The target is a cyclic nucleotide-binding domain-containing protein from Steinernema: MDHLVARVRRVGKLKNLSDALLLRILDNSDFVPDRVANGVVLFEQGDPTTFWYLLLSGEVELYAPAPNHRVDYRLQVIGAGSLFGELHVPRHTCSARVSRPAEFVRISQQHFISVYNKHADHLQPFITVMEDLTSEIASATRAKQ

The starting design is a 66-residue minibinder: MSRRKLSPEQLEAILITQFDSLRFYFIIYAINKEEGGDDGESEELLEEIREMIEQVAELIKLLKEQ

Predicted complex (target, then binder):
Amino acid sequence: MDHLVARVRRVGKLKNLSDALLLRILDNSDFVPDRVANGVVLFEQGDPTTFWYLLLSGEVELYAPAPNHRVDYRLQVIGAGSLFGELHVPRHTCSARVSRPAEFVRISQQHFISVYNKHADHLQPFITVMEDLTSEIASATRAKQ
Amino acid sequence: MSRRKLSPEQLEAILITQFDSLRFYFIIYAINKEEGGDDGESEELLEEIREMIEQVAELIKLLKEQ
């Protein structure tokens, strides 16, 4: 666990957090300690959302069918330090595959929901903002249909 | 360099990824408050959260312009 904390700390946005806080965040996560090879698919469009992924090294490509649905279309390339996993929706809107051998931590949706509910009193300042942003995102994506 | 326009689908994917990060930071803030983190650490987290909200709001605006 301590070497995992050191690796997470090196990848960016989480590097300023205390070790105790990082350990608590990581205690109930799945660490994938080996190199996940190029081409391995992490999830496919339509799959249930189950995990957030924190990328520690390598590269992950998010992709979907082209607008005419003939070939895969690259949406985004995720580098180390980035989170992804679409936990605000029940099913993935895109697919994800390893595009350079990677290591990551998976943070389960169920654990995240449990932590969210446990600390709800401290989240009150953010509930309205979260609801507003969720609604605005849904509106912006629906307008494209 | 800056003239490569992102497609609506690419903008949406970036927006969703940034929104995932923002939601994660709400949890980090809550854990820090529950565990008695000092007010300085809490203020730094709040400032990061404000910046992330602005980034998400800007991405929503860009997506609506498509």
């Amino acid at each position: 666990m301590d070497h995992l904390v050191a690796r997470v700390r090196r990848v960016g946005k989480l590097k300023n957090l205390s070790d105790a806080l990082l350990l608590r965040i990581l205690d109930n996560s799945d660490f994938v300690p080996d190199r996940v090879a190029n081409g391995v698919v992490l999830f496919e469009q339509g799959d249930p959302t189950t995990f957030w992924y924190l990328l520690l090294s390598g590269e992950v490509e998010l992709y979907a069918p082209a607008p005419n649905h003939r070939v895969d279309y690259r949406l985004q390339v995720i580098g180390a330090g980035s989170l992804f996993g679409e936990l605000h929706v029940p099913r993935h809107t895109c697919s994800a595959r390893v595009s350079r051998p990677a290591e990551f931590v998976r943070i389960s949706q169920q654990h995240f929901i449990s932590v969210y509910n446990k600390h709800a009193d401290h989240l009150q300042p953010f509930i309205t903002v979260m609801e507003d942003l969720t609604s605005e995102i849904a509106s912006a994506t629906r307008a494209k249909q | 360099m800056s003239r490569r326009k992102l497609s609506p689908e690419q903008l949406e994917a970036i927006l969703i990824t940034q929104f995932d990060s923002l939601r994660f930071y709400f949890i980090i803030y809550a854990i820090n408050k529950e565990e008695g983190g000092d007010d300085g650490e809490s203020e730094e987290l709040l400032e990061e959260i404000r910046e992330m909200i602005e980034q998400v709001a800007e991405l929503i605006k860009l997506l609506k312009e498509q």

The binder's first helix lies across target Trp52, Leu83 and Phe112, passing the Tyr73 to Gln76 strand and the Gly85 to His88 loop. Its second helix follows the target's helical surface from Phe126 to Ala140. All structures and binding effects here are computed, not measured.

Each candidate edits the parent, the best binder so far, and its edits carry forward only if it becomes the new parent.

## Candidate 1

What happens with Leu15 to Glu, Arg23 to Tyr, Ile28 to Phe and Tyr29 to Leu? The original residues touch target Ile137, Trp52, Ile25 and Phe126, respectively.

Prediction: Computed binding drops sharply. The binder cannot be placed reliably, so there are no contacts to show which edit is responsible.

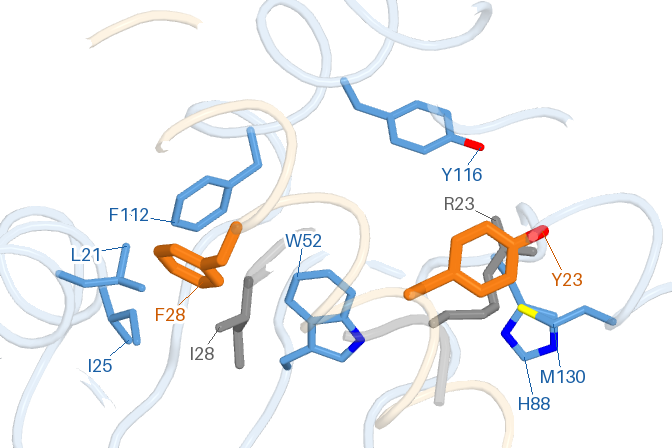
Arg23 to Tyr and Ile28 to Phe near target Trp52 and Ile25, with old side chains gray, new ones orange and target residues blue. Only one of the repeated predictions is pictured each time, with dashes for its possible hydrogen bonds; the text goes by what most predictions agree on, which may be fewer bonds.

## Candidate 2

Binder Ile31 touches target Leu21 and Val115, while Glu35 pairs with target Arg24. What do Ile31 to Arg and Glu35 to Asp do?

Prediction: The modelled interaction gets weaker. Asp35 keeps the salt bridge, but Arg31 loses target Leu21. A charged side chain may suit that greasy patch poorly.

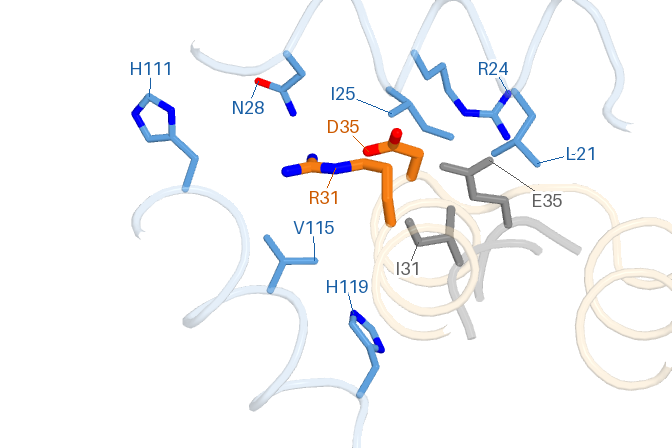
Ile31 to Arg and Glu35 to Asp near target Leu21, Arg24 and Val115.

## Candidate 3

What about Phe19 to Leu and Ile28 to Phe? Phe19 meets target His88, Met130, Leu133, Thr134 and Ile137, and Ile28 meets target Leu17 and Ile25.

Prediction: Computed binding is essentially unchanged. Leu19 keeps the three hydrophobic partners, which may be the important ones, and Phe28 adds target Leu21.

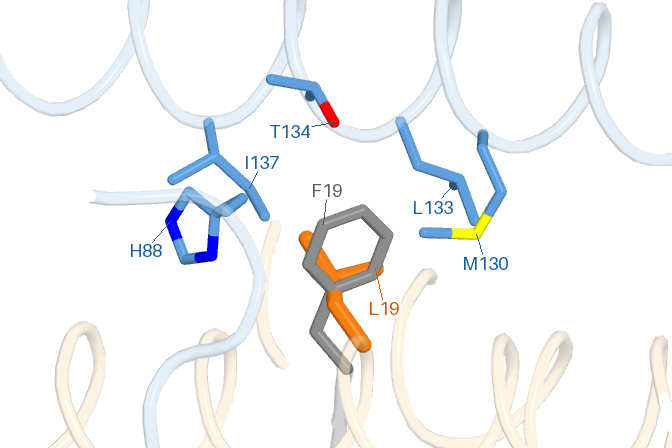
Phe19 to Leu near target Met130, Leu133 and Ile137.

## Candidate 4

Binder Asp20 hydrogen-bonds to target Trp52 and the Gly85 to Leu87 backbone, while binder Pro8 has no lasting partner. How do Pro8 to Ala and Asp20 to Ala fare?

Prediction: The candidate is predicted to bind worse. Ala20 only grazes target Trp52 and Gly85, probably giving up hydrogen bonds without offering enough packing in return.

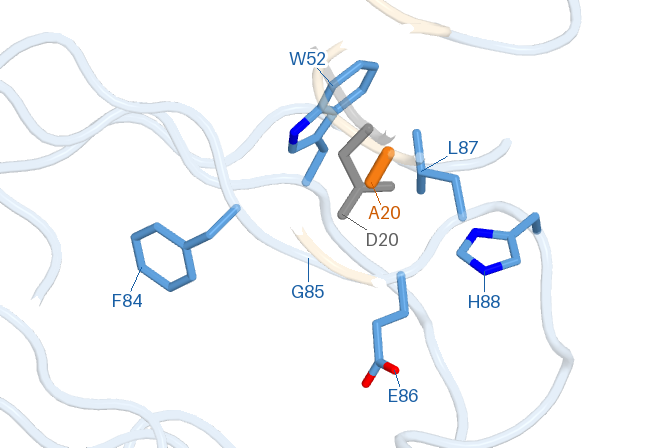
Asp20 to Ala near target Trp52 and Gly85.

## Candidate 5

What follows from Ile14 to Ala, Phe19 to Met, Glu44 to Tyr and Gln66 to Val? Ile14 touches target Gln76, and Phe19 the patch around target Leu133. Glu44 has no regular partner, and Gln66 brushes target Lys144.

Prediction: Computed binding goes up, making this the new parent. Tyr44 lies against target Asn16 and Leu17 and hydrogen-bonds to the Lys13 backbone. Val66 bonds through its backbone to target Lys144, Met19 retains the hydrophobic patch, and Ala14 makes little contact. A wider interface may explain the gain, though no edit is isolated.

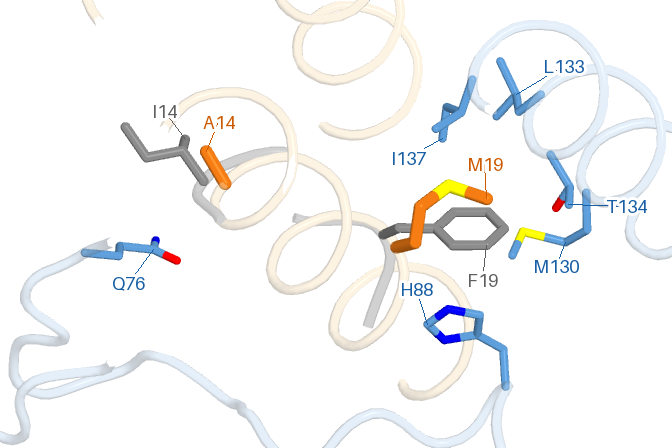
Phe19 to Met and Ile14 to Ala near target Leu133 and Gln76.

## Candidate 6

Binder Arg23 contacts target His88 and Met130, and Ile60 rests on target Glu136 and Ile137. What do Arg23 to Leu and Ile60 to Gly bring?

Prediction: Modelled binding is reduced. Leu23 trades its partners for target Trp52, and Gly60 loses contact. Both could cost packing, and glycine also tends to destabilize helices.

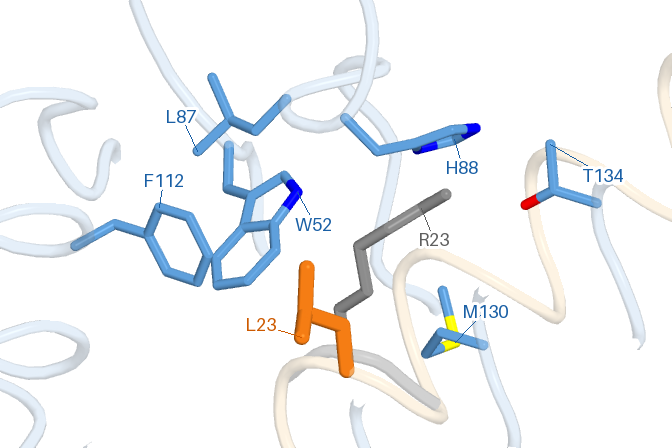
Arg23 to Leu near target Trp52, His88 and Met130.

## Candidate 7

Do Ser7 to Thr and Val56 to Ile matter? Ser7 hydrogen-bonds to target Tyr73, and Val56 touches target Leu133.

Prediction: The modelled interaction holds about steady. Both contacts survive, probably because one edit preserves a hydroxyl and the other a branched hydrocarbon.

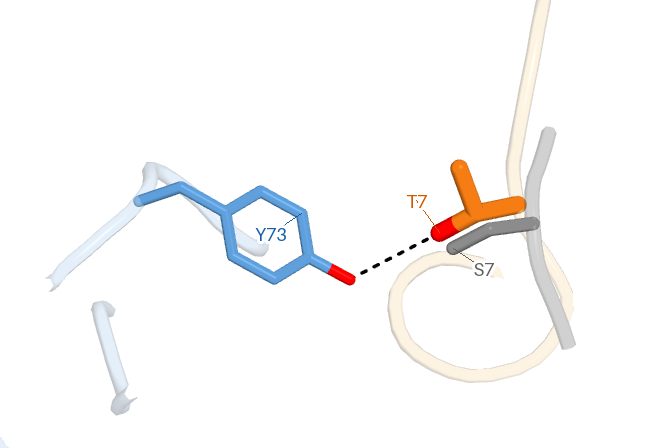
Ser7 to Thr beside target Tyr73.

## Candidate 8

Binder Gln10 meets target Leu75 and the Arg74 backbone, while Ile60 spans target Glu136 and Ile137. What is the effect of Gln10 to Asn and Ile60 to Val?

Prediction: This design is predicted to bind far more weakly. Asn10 gains hydrogen bonds along the strand, but Val60 loses target Ile137 and binder Asp20 loses its bond to target Glu86. These changes do not readily explain so large a drop.

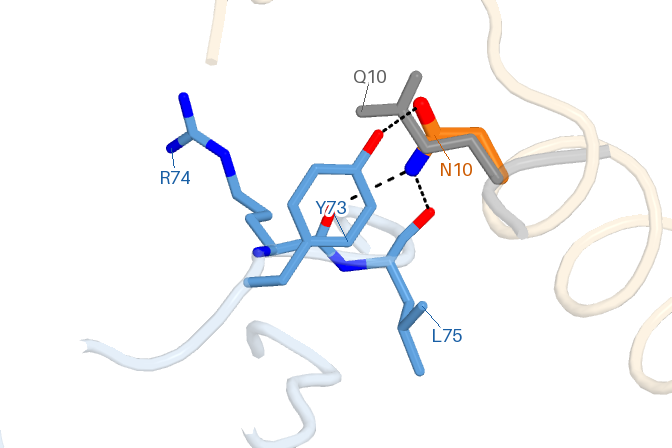
Gln10 to Asn near target Tyr73, Arg74 and Leu75.

## Candidate 9

How do Gln10 to Met, Arg23 to Gln, Ile53 to Asn and Lys64 to Met combine? The old residues contact target Arg74, His88, Val129 and Ala140, respectively.

Prediction: Computed binding falls steeply. Met10 leaves the strand, and Gln23 loses target Met130 and the His88 hydrogen bond. Asn53 puts a polar group against target Phe126 and Val129. Together these may outweigh Met64 reaching target Ile137.

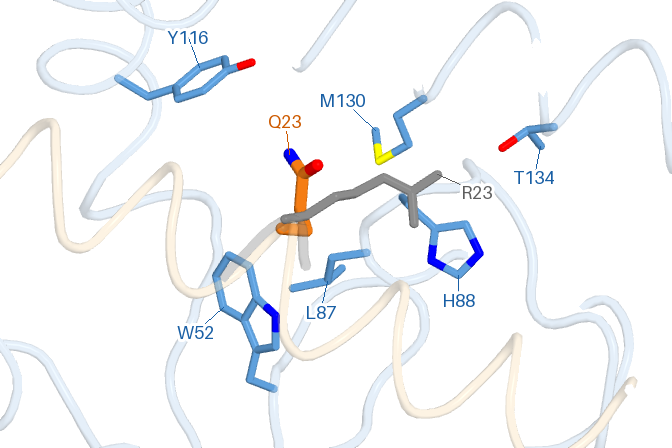
Arg23 to Gln near target His88 and Met130.

## Candidate 10

Binder Val56 touches target Leu133, and Leu63 meets target Ala140 and Lys144. What comes of Val56 to Ile and Leu63 to Trp?

Prediction: The modelled interaction weakens, even though Trp63 adds a hydrogen bond to target Thr141. Ile56 is tolerated in candidate 7, so the bulky ring is the likelier cause, but its contacts do not show why.

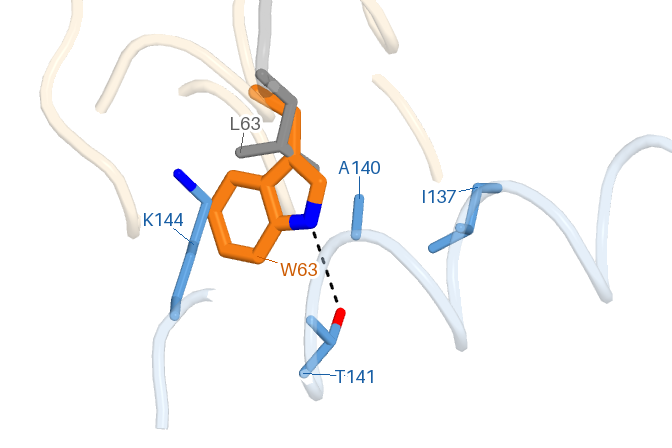
Leu63 to Trp near target Ala140, Thr141 and Lys144.

## Candidate 11

What about Arg23 to Tyr with Phe26 to Asn? Arg23 contacts target His88 and Met130, and Phe26 lies on target Phe126 and Met130.

Prediction: The pair is predicted to bind better, giving a new parent. Tyr23 loses a hydrogen bond but keeps both partners and adds target Trp52, while Asn26 retains only target Phe126. An aromatic ring may fill the space beside Trp52 well. Tyr23 also appears in candidate 1, however, so the accompanying edits matter.

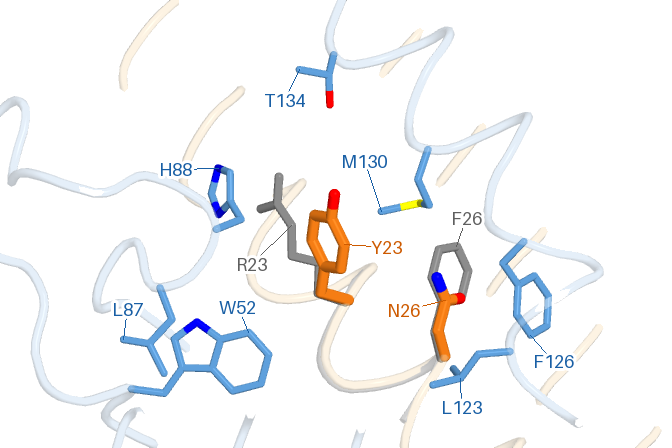
Arg23 to Tyr and Phe26 to Asn near target Trp52, Phe126 and Met130.

## Candidate 12

Binder Ser21 skims target Leu83, and Phe24 sits among target Ile25, Trp52, Leu83 and Ile107. How do Ser21 to Ile and Phe24 to Ser fare?

Prediction: Computed binding is greatly reduced. Ile21 gains nothing, and Ser24 hydrogen-bonds to target Trp52 but loses the other three partners. It probably leaves a hydrophobic pocket unfilled.

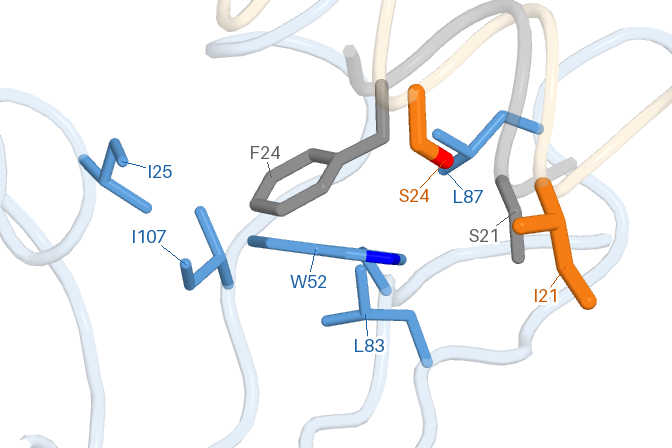
Phe24 to Ser and Ser21 to Ile near target Trp52, Leu83 and Ile107.

## Candidate 13

What do Ala13 to Ser and Asp20 to Ile change? Ala13 touches target Leu75, and Asp20 hydrogen-bonds to target Trp52, His88 and the neighboring loop backbone.

Prediction: The modelled interaction gets stronger, and this becomes the parent. Ser13 adds hydrogen bonds to target Gln76, while Ile20 nestles against target Trp52, Leu83, Gly85 and Glu86. Unlike alanine, isoleucine may be large enough to replace polar bonds with packing, though either edit could supply the gain.

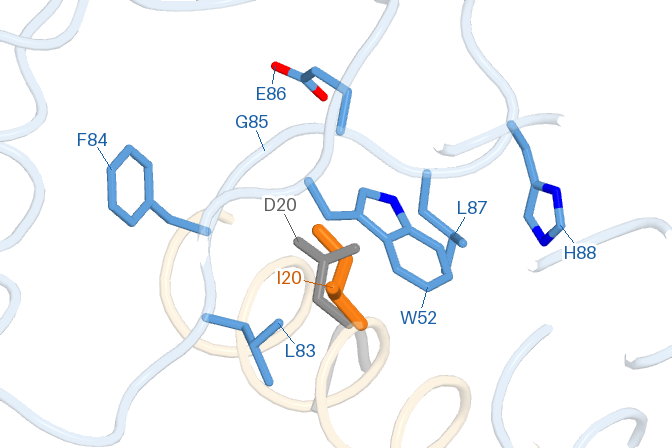
Asp20 to Ile near target Trp52, Leu83 and Gly85.

## Candidate 14

Binder Phe24 now contacts target Ile25, Leu83, Ile107 and Phe112, and Met52 touches target Lys13. What happens with Phe24 to Ser and Met52 to Leu?

Prediction: The design is predicted to bind much worse. Ser24 reaches only target Trp52 and Leu83, and Leu52 loses contact. Two large drops sharing Ser24 suggest that this pocket needs hydrophobic bulk.

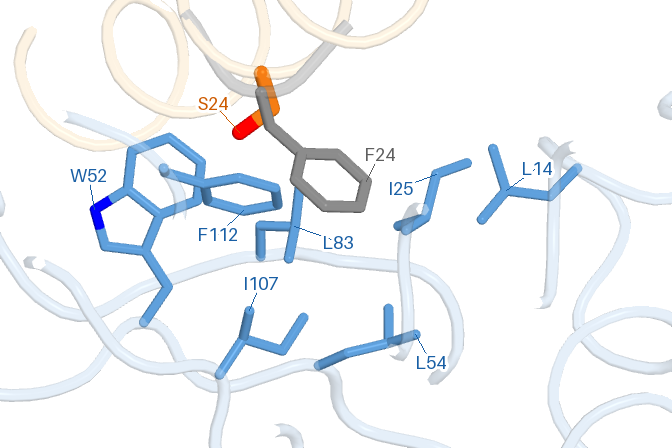
Phe24 to Ser near target Ile25, Ile107 and Phe112.

## Candidate 15

What is the effect of Ala30 to Leu and Leu45 to Phe? Ala30 faces target His119 and Leu123, and Leu45 touches target Leu17.

Prediction: Computed binding goes down. Leu30 adds target His122 and Phe45 adds target Leu21, but binder Lys33 and Met52 lose contacts. The larger side chains may crowd their neighbors.

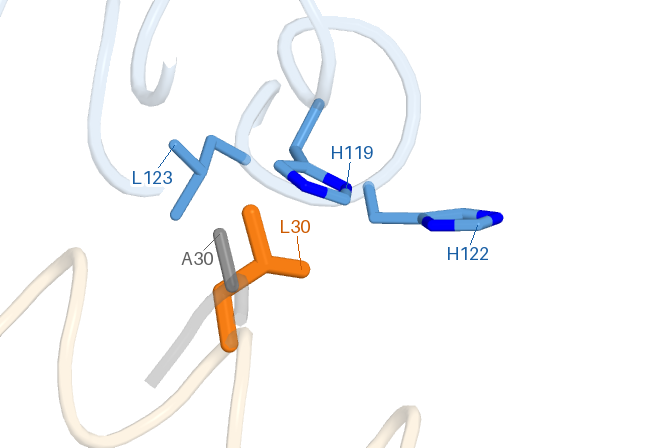
Ala30 to Leu near target His119, His122 and Leu123.

## Candidate 16

How do Ile28 to Val, Glu35 to Tyr, Tyr44 to Leu and Glu48 to Lys fare? Ile28 touches target Leu21 and Ile25, Tyr44 meets the target's Lys13 loop, and the glutamates pair with target Arg24 and Lys13.

Prediction: The modelled interaction is far weaker. Both salt bridges vanish, Leu44 and Lys48 have no lasting partners, and Val28 trades target Ile25 for Leu17. The losses probably add up.

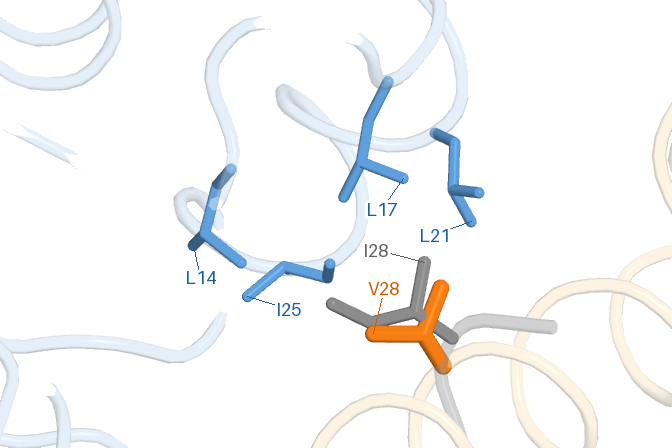
Ile28 to Val near target Leu17, Leu21 and Ile25.

## Candidate 17

Binder Ser13 contacts target Leu75 and Gln76, and Ile49 rests on target Phe126. What follows from Ser13 to His and Ile49 to Phe?

Prediction: Weaker binding is expected. His13 reaches target Thr93 and Cys94 but gives up the Gln76 hydrogen bonds, possibly a poor exchange. Phe49 keeps the same partner, though its bulk could also contribute.

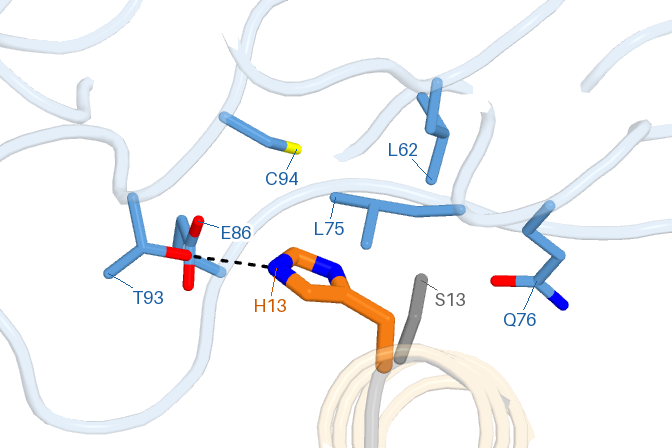
Ser13 to His near target Gln76, Thr93 and Cys94.

## Candidate 18

What do Glu12 to Ile and Ile27 to Leu do? Glu12 just reaches target Thr141, and Ile27 sits against target Phe112, Val115 and Tyr116.

Prediction: This candidate is predicted to bind more tightly, and both edits are kept. Ile12 settles onto target Thr141, and Leu27 adds target His119 to its partners. Closer nonpolar packing at either position may be the reason.

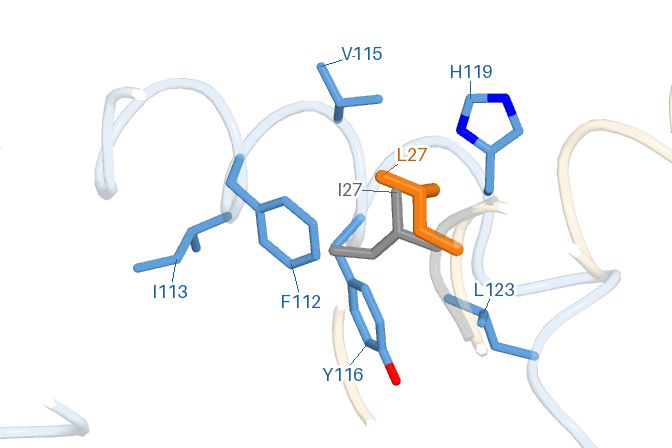
Ile27 to Leu near target Phe112, Tyr116 and His119.

## What the predictions favor

Candidate 18 is the best design overall, predicted to bind far better than the start: MSRRKLSPEQLISALITQMISLYFYNLIYAINKEEGGDDGESEYLLEEIREMIEQVAELIKLLKEV

It combines the edits of candidates 5, 11, 13 and 18.

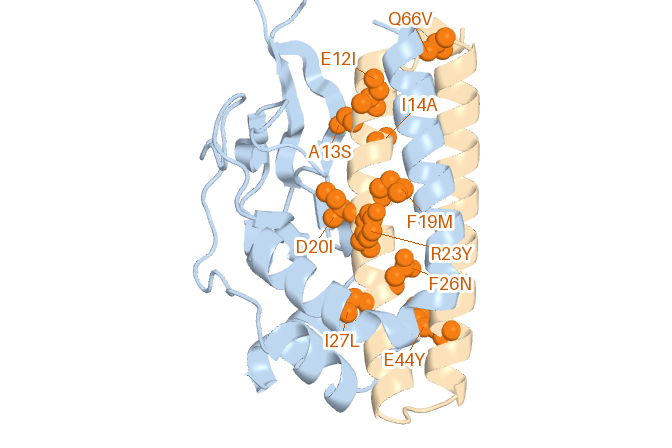
The final complex, with the target pale blue, the binder pale orange and side chains that differ from the start as orange spheres.

The predictions favor a hydrophobic center on the binder's first helix: Ile20 and aromatic Tyr23 against target Trp52, bulky Phe24 among target Ile25, Leu83 and Ile107, and Leu27 against target Phe112. Medium-sized nonpolar side chains at binder positions 19, 56 and 60 cover target Leu133 and Ile137.

Around that center, the favored contacts are polar. Binder Gln10 and Ser13 hydrogen-bond to the target strand, Tyr44 bonds to the target's Lys13 backbone, and Glu35 and Glu48 pair with target Arg24 and Lys13.

Because the edits come in groups, rules for single positions remain inferences. The predictions disfavor designs with serine at binder position 24, alanine at 20, arginine at 31, a smaller residue at 60, or extra bulk at 30, 45 and 63. They also argue against stripping away the hydrogen bonds and salt bridges at the rim.